The target was a DUF3842 family protein from Sporomusa.

Target sequence: MYIAVIDGQGGGIGRVIIDRVRNEFRNSVEILAIGTNSQATSVMLRAGANEGATGENAVICNIDEVDLILGPLSIILPNSMKGELTAKMAKRVVTCKARKILLPIHRNNIDLIGIQSEPLPHMVEELVIQMKHYIQSGRRE

Starting nanobody, numbered sequentially rather than by an antibody scheme: EVQLVESGGGVVQPGGSLRLSCVASRILSPYRPIAWYRQTPGNQRDWLATILSRTGALYADSVKGRFTVSRDNAKNTVYLQMNSLRPEDTALYYCRDVKDDYWGQGTLVTVSS

Predicted starting complex, target first:
Amino acid sequence: MYIAVIDGQGGGIGRVIIDRVRNEFRNSVEILAIGTNSQATSVMLRAGANEGATGENAVICNIDEVDLILGPLSIILPNSMKGELTAKMAKRVVTCKARKILLPIHRNNIDLIGIQSEPLPHMVEELVIQMKHYIQSGRRE
Amino acid sequence: EVQLVESGGGVVQPGGSLRLSCVASRILSPYRPIAWYRQTPGNQRDWLATILSRTGALYADSVKGRFTVSRDNAKNTVYLQMNSLRPEDTALYYCRDVKDDYWGQGTLVTVSS
């Protein structure tokens, strides 16, 4: 299973995702870390990604090759992450065929109904549960 | 879309072995997740195993140690090796392309003396 983990700023969300996914799946999965900046990419590589790439063209060139996309919700929000996540990146991520499992973390003027605030480690445990459901049952439904 | 065809089902005695094949209609990435399921009449499909990479796989507890999934990328084929077969392993066996959610037609395995 080929996974893209997309994050920006300091790469902290991507780091926690990759650390937990690597601990659960070990070498059974391939992880491409895509940072919106080089610091985020480096942090995610150190967390256990197999490869790293940075910027808009990294998303454009790779997003059709992956089976699964992980990251914060902001990766589908145009001009998020202080503008580092471009509208083109957001469009490509949301419209590609890969399954998206996203944490409800963003800093936009958006309220999500039915979402409760949870600590990042708990949200990442739920993300792993949803990954296993995708692998075993196919659809979330 | 990827189409899948299962084969290698048949009748086998308890304690015997079978190898099922799942042939894809197109060349797949060696990291393309392919899963195996089985179904008995009147029941939901049970997940058995998913191959995630060239060699990495997950197994259901009910078959761990008896069943092994593998892939031959040159032949576009995923295998399910079933050892130490029991009467309760009698079922219709399916492979599935997890990404596109496409299922094969199934191959019947009967374990009886």

All structures and binding outcomes here were predicted by computation, and none was measured.

## Mutant A57->Q

The binder's A57, in CDR2, only grazed the target's S28. Compared with the starting design, the first reference, A57->Q was predicted to reduce affinity. Glutamine found no lasting partner, while the binder's L52 and L58 lost contact with the target's S28 and F25, respectively. The larger side chain may have displaced its neighbours.

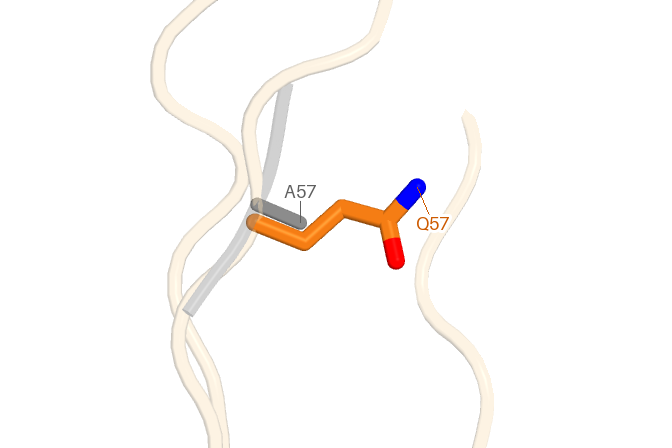
A57->Q, with no target residue near enough to draw; close-ups show the old side chain in gray, the new in orange and target residues in blue. Only one of the repeated predictions is pictured each time, with dashes for its possible hydrogen bonds; the description keeps to bonds found in a majority of the models.

## Mutant R96->Q

R96, in the binder's CDR3, lay against the target's G138. Applied to the reference, R96->Q yielded a looser predicted binder. Glutamine scarcely reached G138. The binder's Y37 gained a hydrogen bond to the target's S137 backbone but lost its packing with Q136, and binder L58 left target F25. Arginine's reach probably mattered here.

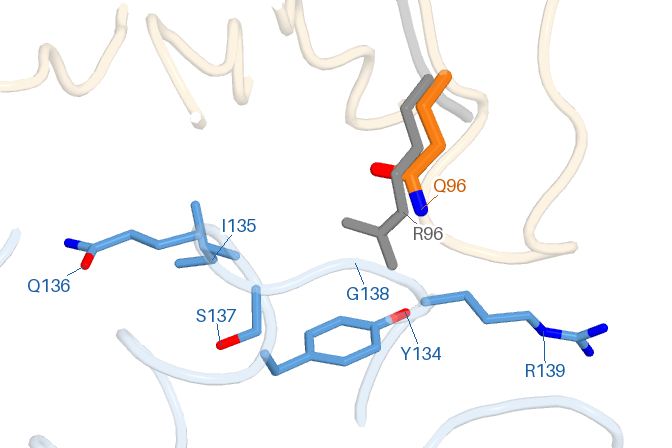
R96->Q beside target residues Y134 through R139.

## Mutant T50->L

The binder's T50, in CDR2, rested against the target's I135 and hydrogen-bonded to its backbone. With T50->L, the binder was expected to bind far less tightly. The complex could not be modelled reliably. Leucine is bulkier and has no hydroxyl, so crowding or a missing hydrogen bond could have been responsible.

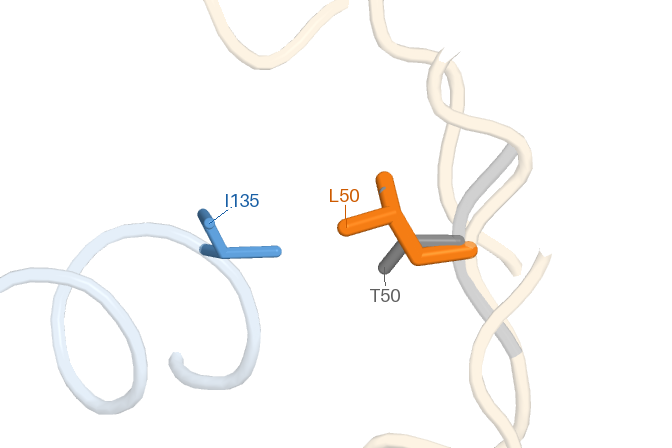
T50->L beside the target's I135.

## Mutant P33->D

P33, in the binder's CDR1, sat against the target's D67. P33->D was predicted to reduce affinity sharply relative to the reference. No dependable binding arrangement emerged. Removing proline may have loosened the loop, and a carboxylate beside D67 would probably add repulsion.

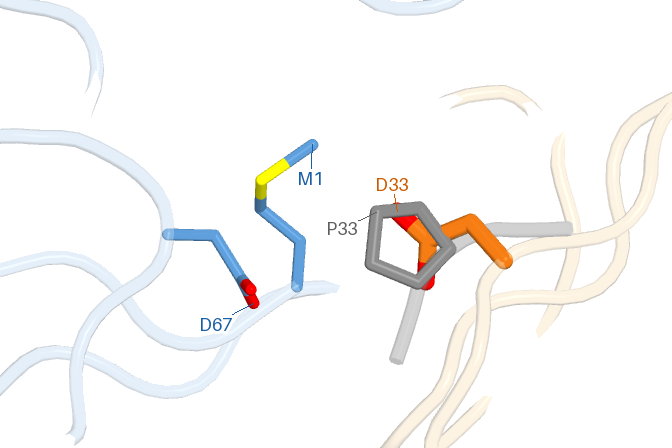
P33->D with the target's M1 and D67.

## Mutant R96->P

This substitution again replaced the binder's arginine next to target G138. In the prediction, R96->P yielded a much looser binder than the reference. Proline made no persistent target contact, although binder Y37 gained a hydrogen bond to the target's S137 backbone. Like glutamine, proline lacks arginine's length and charge, and it may also have distorted the strand leading into CDR3.

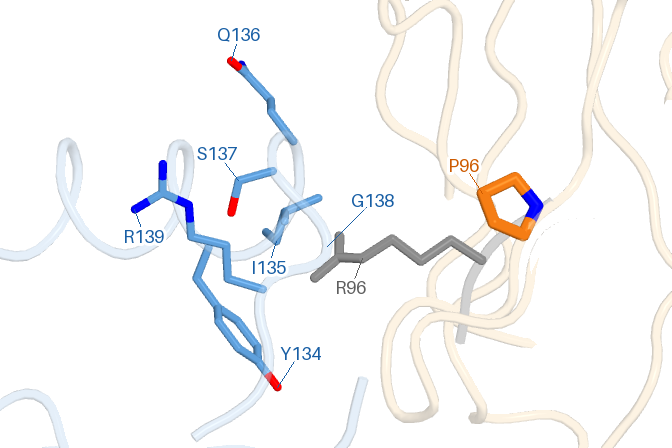
R96->P near the target's Y134 through R139.

## Mutant Y31->I

The binder's Y31, in CDR1, contacted the target's E30 and formed a backbone-to-backbone hydrogen bond with M1. With Y31->I, the binder was expected to bind more tightly, and this mutant became the reference. Isoleucine kept both interactions and added the target's Y2. A compact, branched side chain apparently suited these target strands well enough to offset packing lost at the binder's Y37, L58 and R96.

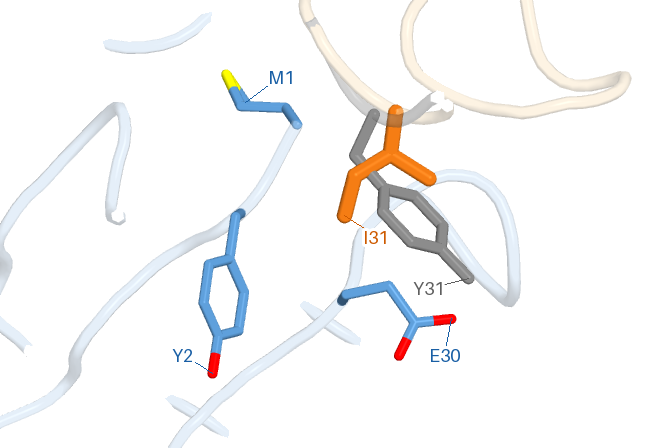
Y31->I with the target's M1, Y2 and E30.

## Mutant R32->S

R32, in the binder's CDR1, made only glancing contact with the target's D67. Against the new reference, R32->S was predicted to reduce affinity. Serine had no consistent partner. Even a loosely placed positive charge may have helped near the acidic D67.

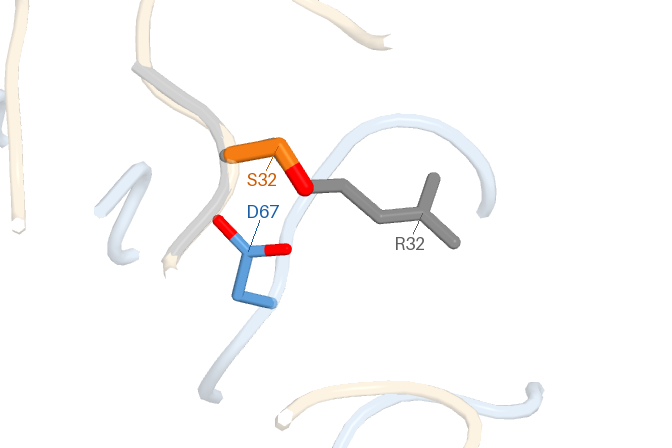
R32->S near the target's D67.

## Mutant P33->N

In this reference, the binder's P33 touched both M1 and D67 of the target. P33->N yielded a far looser binder in the model. Asparagine kept the M1 contact and hydrogen-bonded to D67, while binder R54 and K99 gained salt bridges to target E30 and D67, respectively. However, the binder's I31 lost its hold on the target's M1, Y2 and E30. Proline probably held CDR1 in a shape worth more than the new polar contacts.

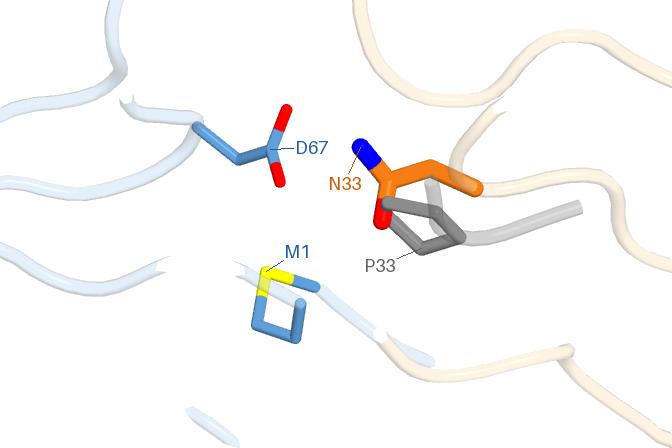
P33->N alongside the target's M1 and D67.

## Mutant L52->E

The binder's L52, in CDR2, nestled against the target's S28 and I135, with a backbone-to-backbone hydrogen bond to M1. With L52->E, binding was expected to be much weaker than in the reference. The mutant could not be placed with confidence. Burying a charge against the nonpolar I135 was a likely cost.

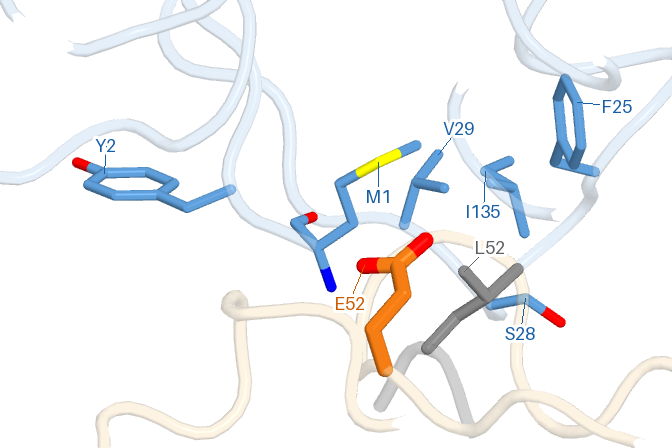
L52->E, laid onto the reference pose, with target residues including M1, S28 and I135.

## Mutant G56->R

G56, in the binder's CDR2, just brushed the target's S28. G56->R was predicted to reduce affinity greatly. The modelled placement was unreliable, leaving the cause uncertain. Arginine may have been too large, or the loop may have needed backbone angles that glycine adopts most easily.

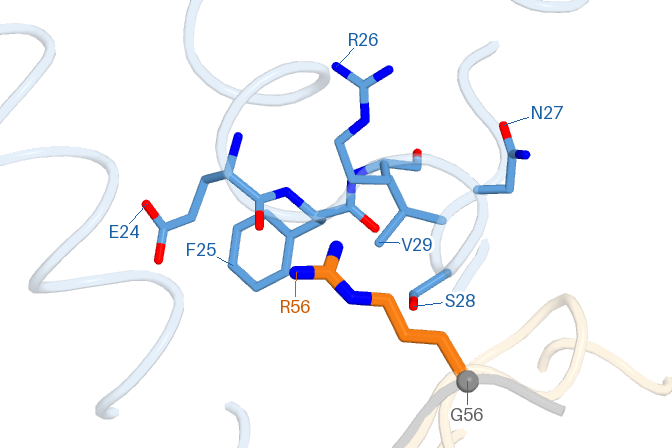
G56->R, laid onto the reference pose, beside the target's E24 through V29.

## Mutant T50->S

The binder's T50 still offered the target's I135 both packing and a hydrogen bond. T50->S yielded a looser predicted binder than the reference. Serine kept the hydrogen bond but lost the packing. Together with the leucine result, this suggested that threonine's hydroxyl and methyl group were both useful.

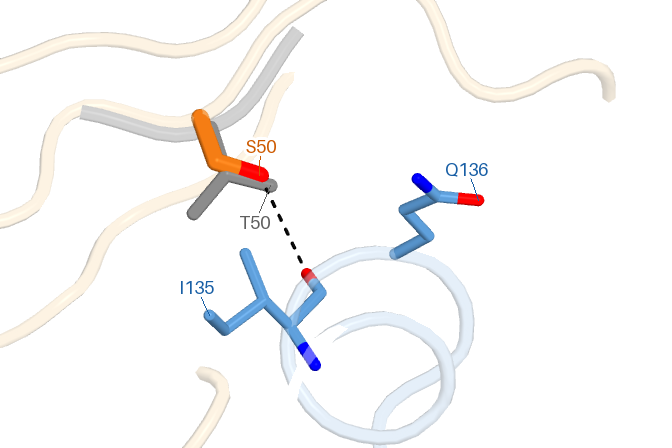
T50->S with the target's I135 and Q136.

## Mutant K99->G

K99, in the binder's CDR3, leaned on the target's D67 and hydrogen-bonded to the backbones of D64 and V66. With K99->G, the binder was expected to bind more tightly, making this mutant the reference.

Glycine only skimmed the target's Y134 and R139. However, the binder's R96 side chain and V98 backbone gained hydrogen bonds to the R139 backbone, and binder Y37 regained its packing with target Q136. Glycine's flexibility and small size may have let CDR3 settle along the target's C-terminal tail.

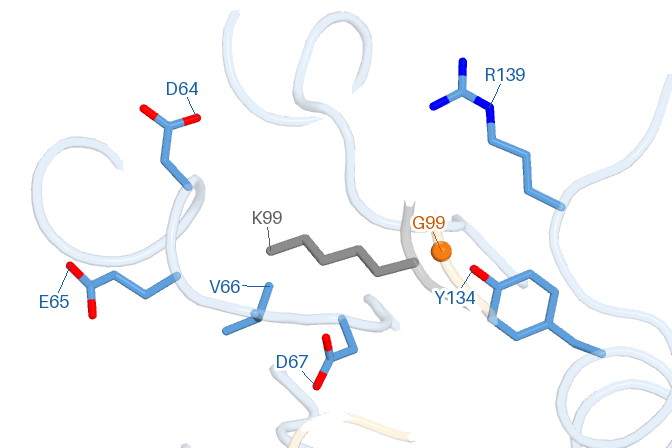
K99->G with the target's D64 through D67, Y134 and R139.

## Mutant P33->M

The binder's P33 remained against the target's M1 and D67. P33->M was predicted to reduce affinity steeply from that of the reference. Methionine kept both contacts and reached the target's Y134. Yet binder I31 lost target E30, binder S53 lost target S28, and binder R96 lost its hydrogen bond to target R139. Acidic, polar and hydrophobic replacements had all fared poorly, pointing to proline's compact, rigid ring as the useful feature.

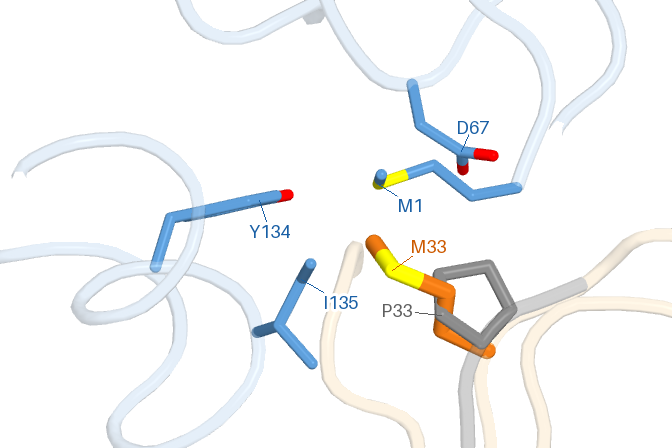
P33->M among the target's M1, D67, Y134 and I135.

## Mutant R32->K + D100->Y + D101->L

The binder's R32 sat near a like charge, the target's K97, while D100 and D101 in CDR3 hardly met the target's R139. R32->K + D100->Y + D101->L yielded a tighter predicted binder, which became the reference.

The binder's K32 formed a salt bridge with target D67, and L101 lay along the target's R139, R140 and E141, plausibly against their nonpolar portions. Binder Y100 stayed marginal to the interface. No substitution was tested alone, so the gain could not be assigned to any one.

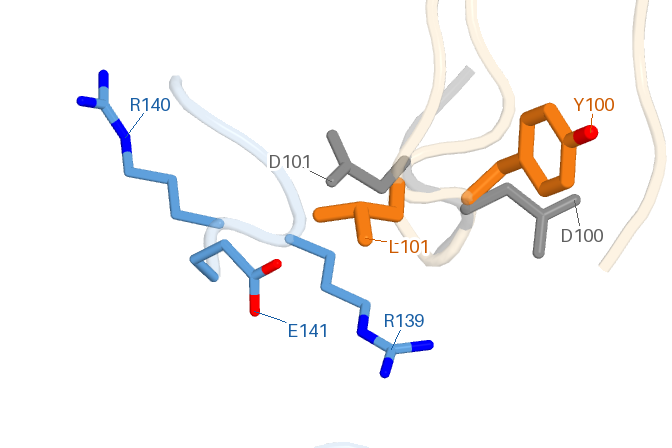
D100->Y + D101->L beside the target's R139, R140 and E141.

## Mutant G99->D

The binder's G99 had only light contact with the target's Y134 and R139. With G99->D, the binder was expected to bind much less tightly than the reference. Aspartate hydrogen-bonded to Y134 but approached the target's negatively charged D67, and binder L52 lost its packing with target M1. Repulsion, along with the loss of glycine's flexibility, probably outweighed the new bond.

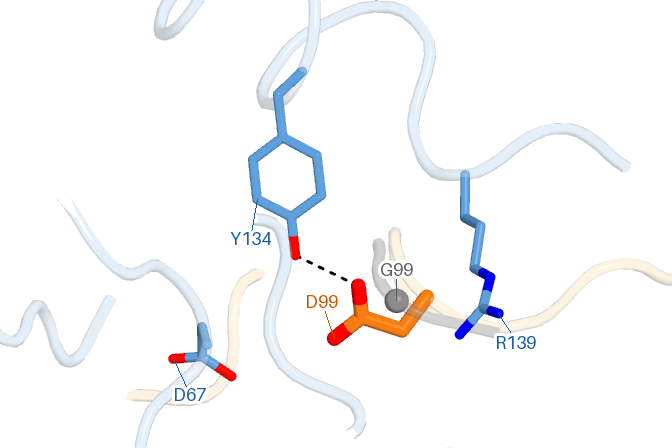
G99->D with the target's D67, Y134 and R139.

## Mutant T50->I + S53->T + L101->F

The binder's T50 engaged the target's I135, S53 in CDR2 touched target S28, and L101 lined the target's tail. T50->I + S53->T + L101->F was predicted to reduce affinity markedly. No trustworthy model of the complex resulted. Losing the hydroxyl at position 50 was a plausible cause, given the leucine mutant, but the three effects could not be separated.

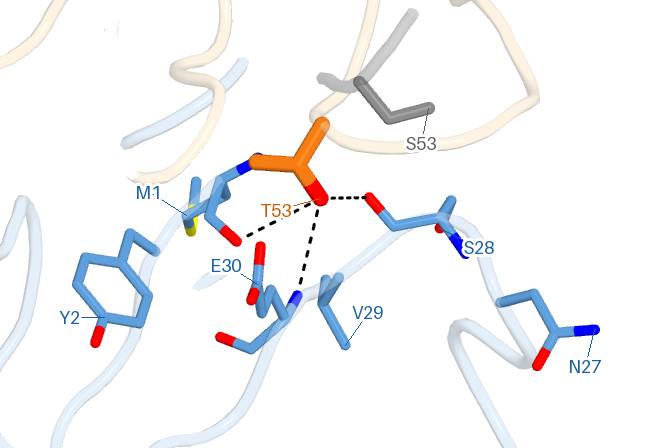
S53->T with the target's M1, Y2 and N27 through E30.

## Mutant V98->L

V98, in the binder's CDR3, contacted the target's Y134 and shared a backbone-to-backbone hydrogen bond with R139. V98->L yielded a binder predicted to be about equivalent to the reference, and it was not carried forward. Leucine kept both interactions, reached the target's I135 and G138, and added a backbone hydrogen bond to Y134. These contacts did not explain the unchanged outcome.

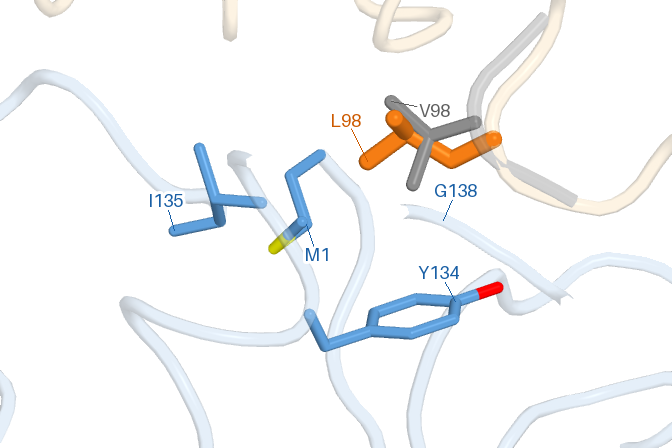
V98->L with the target's M1, Y134, I135 and G138.

## The resulting design

The best design carried Y31->I + R32->K + K99->G + D100->Y + D101->L. It was predicted to bind far more tightly than the starting nanobody, with a confidently modelled interface.

Final sequence: EVQLVESGGGVVQPGGSLRLSCVASRILSPIKPIAWYRQTPGNQRDWLATILSRTGALYADSVKGRFTVSRDNAKNTVYLQMNSLRPEDTALYYCRDVGYLYWGQGTLVTVSS

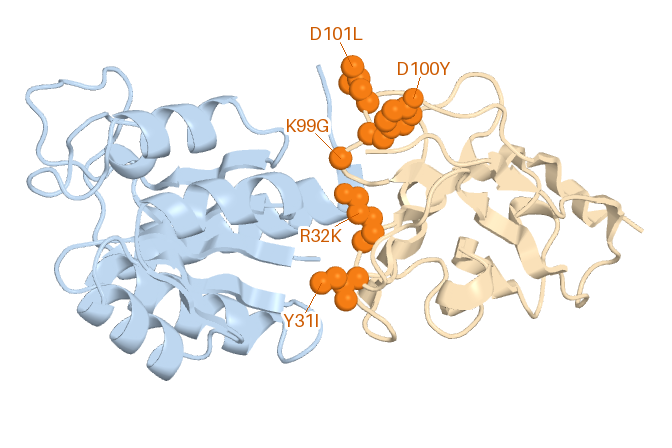
The final complex, with the target in pale blue, the binder in pale orange and side chains that differ from the start as orange spheres.

The predictions favored a binder spanning the target's N-terminus, the area around D67, and the end of the last helix with its tail. In CDR1, they favored a compact hydrophobic residue at 31 against the target's Y2 and E30, a positive charge at 32 near D67, and proline at 33. In CDR2, they favored threonine at 50 and leucine at 52 against the target's I135, with small residues at 56 and 57. The backbones of binder residues 31 and 52 held the target's M1, while framework Y37 and W47 met the target's Q136.

In CDR3, the predictions favored arginine at 96 for hydrogen bonds to the target's S137 and R139 backbones, valine or leucine at 98 against Y134, and glycine at 99. Leucine at 101 fitted along the tail, although its individual contribution was unresolved.

The predictions disfavored acidic side chains near the target's D67 or I135, added bulk in CDR2, and every tested replacement of the binder's T50, P33 or R96. New contacts at one position did not compensate when established ones nearby were lost.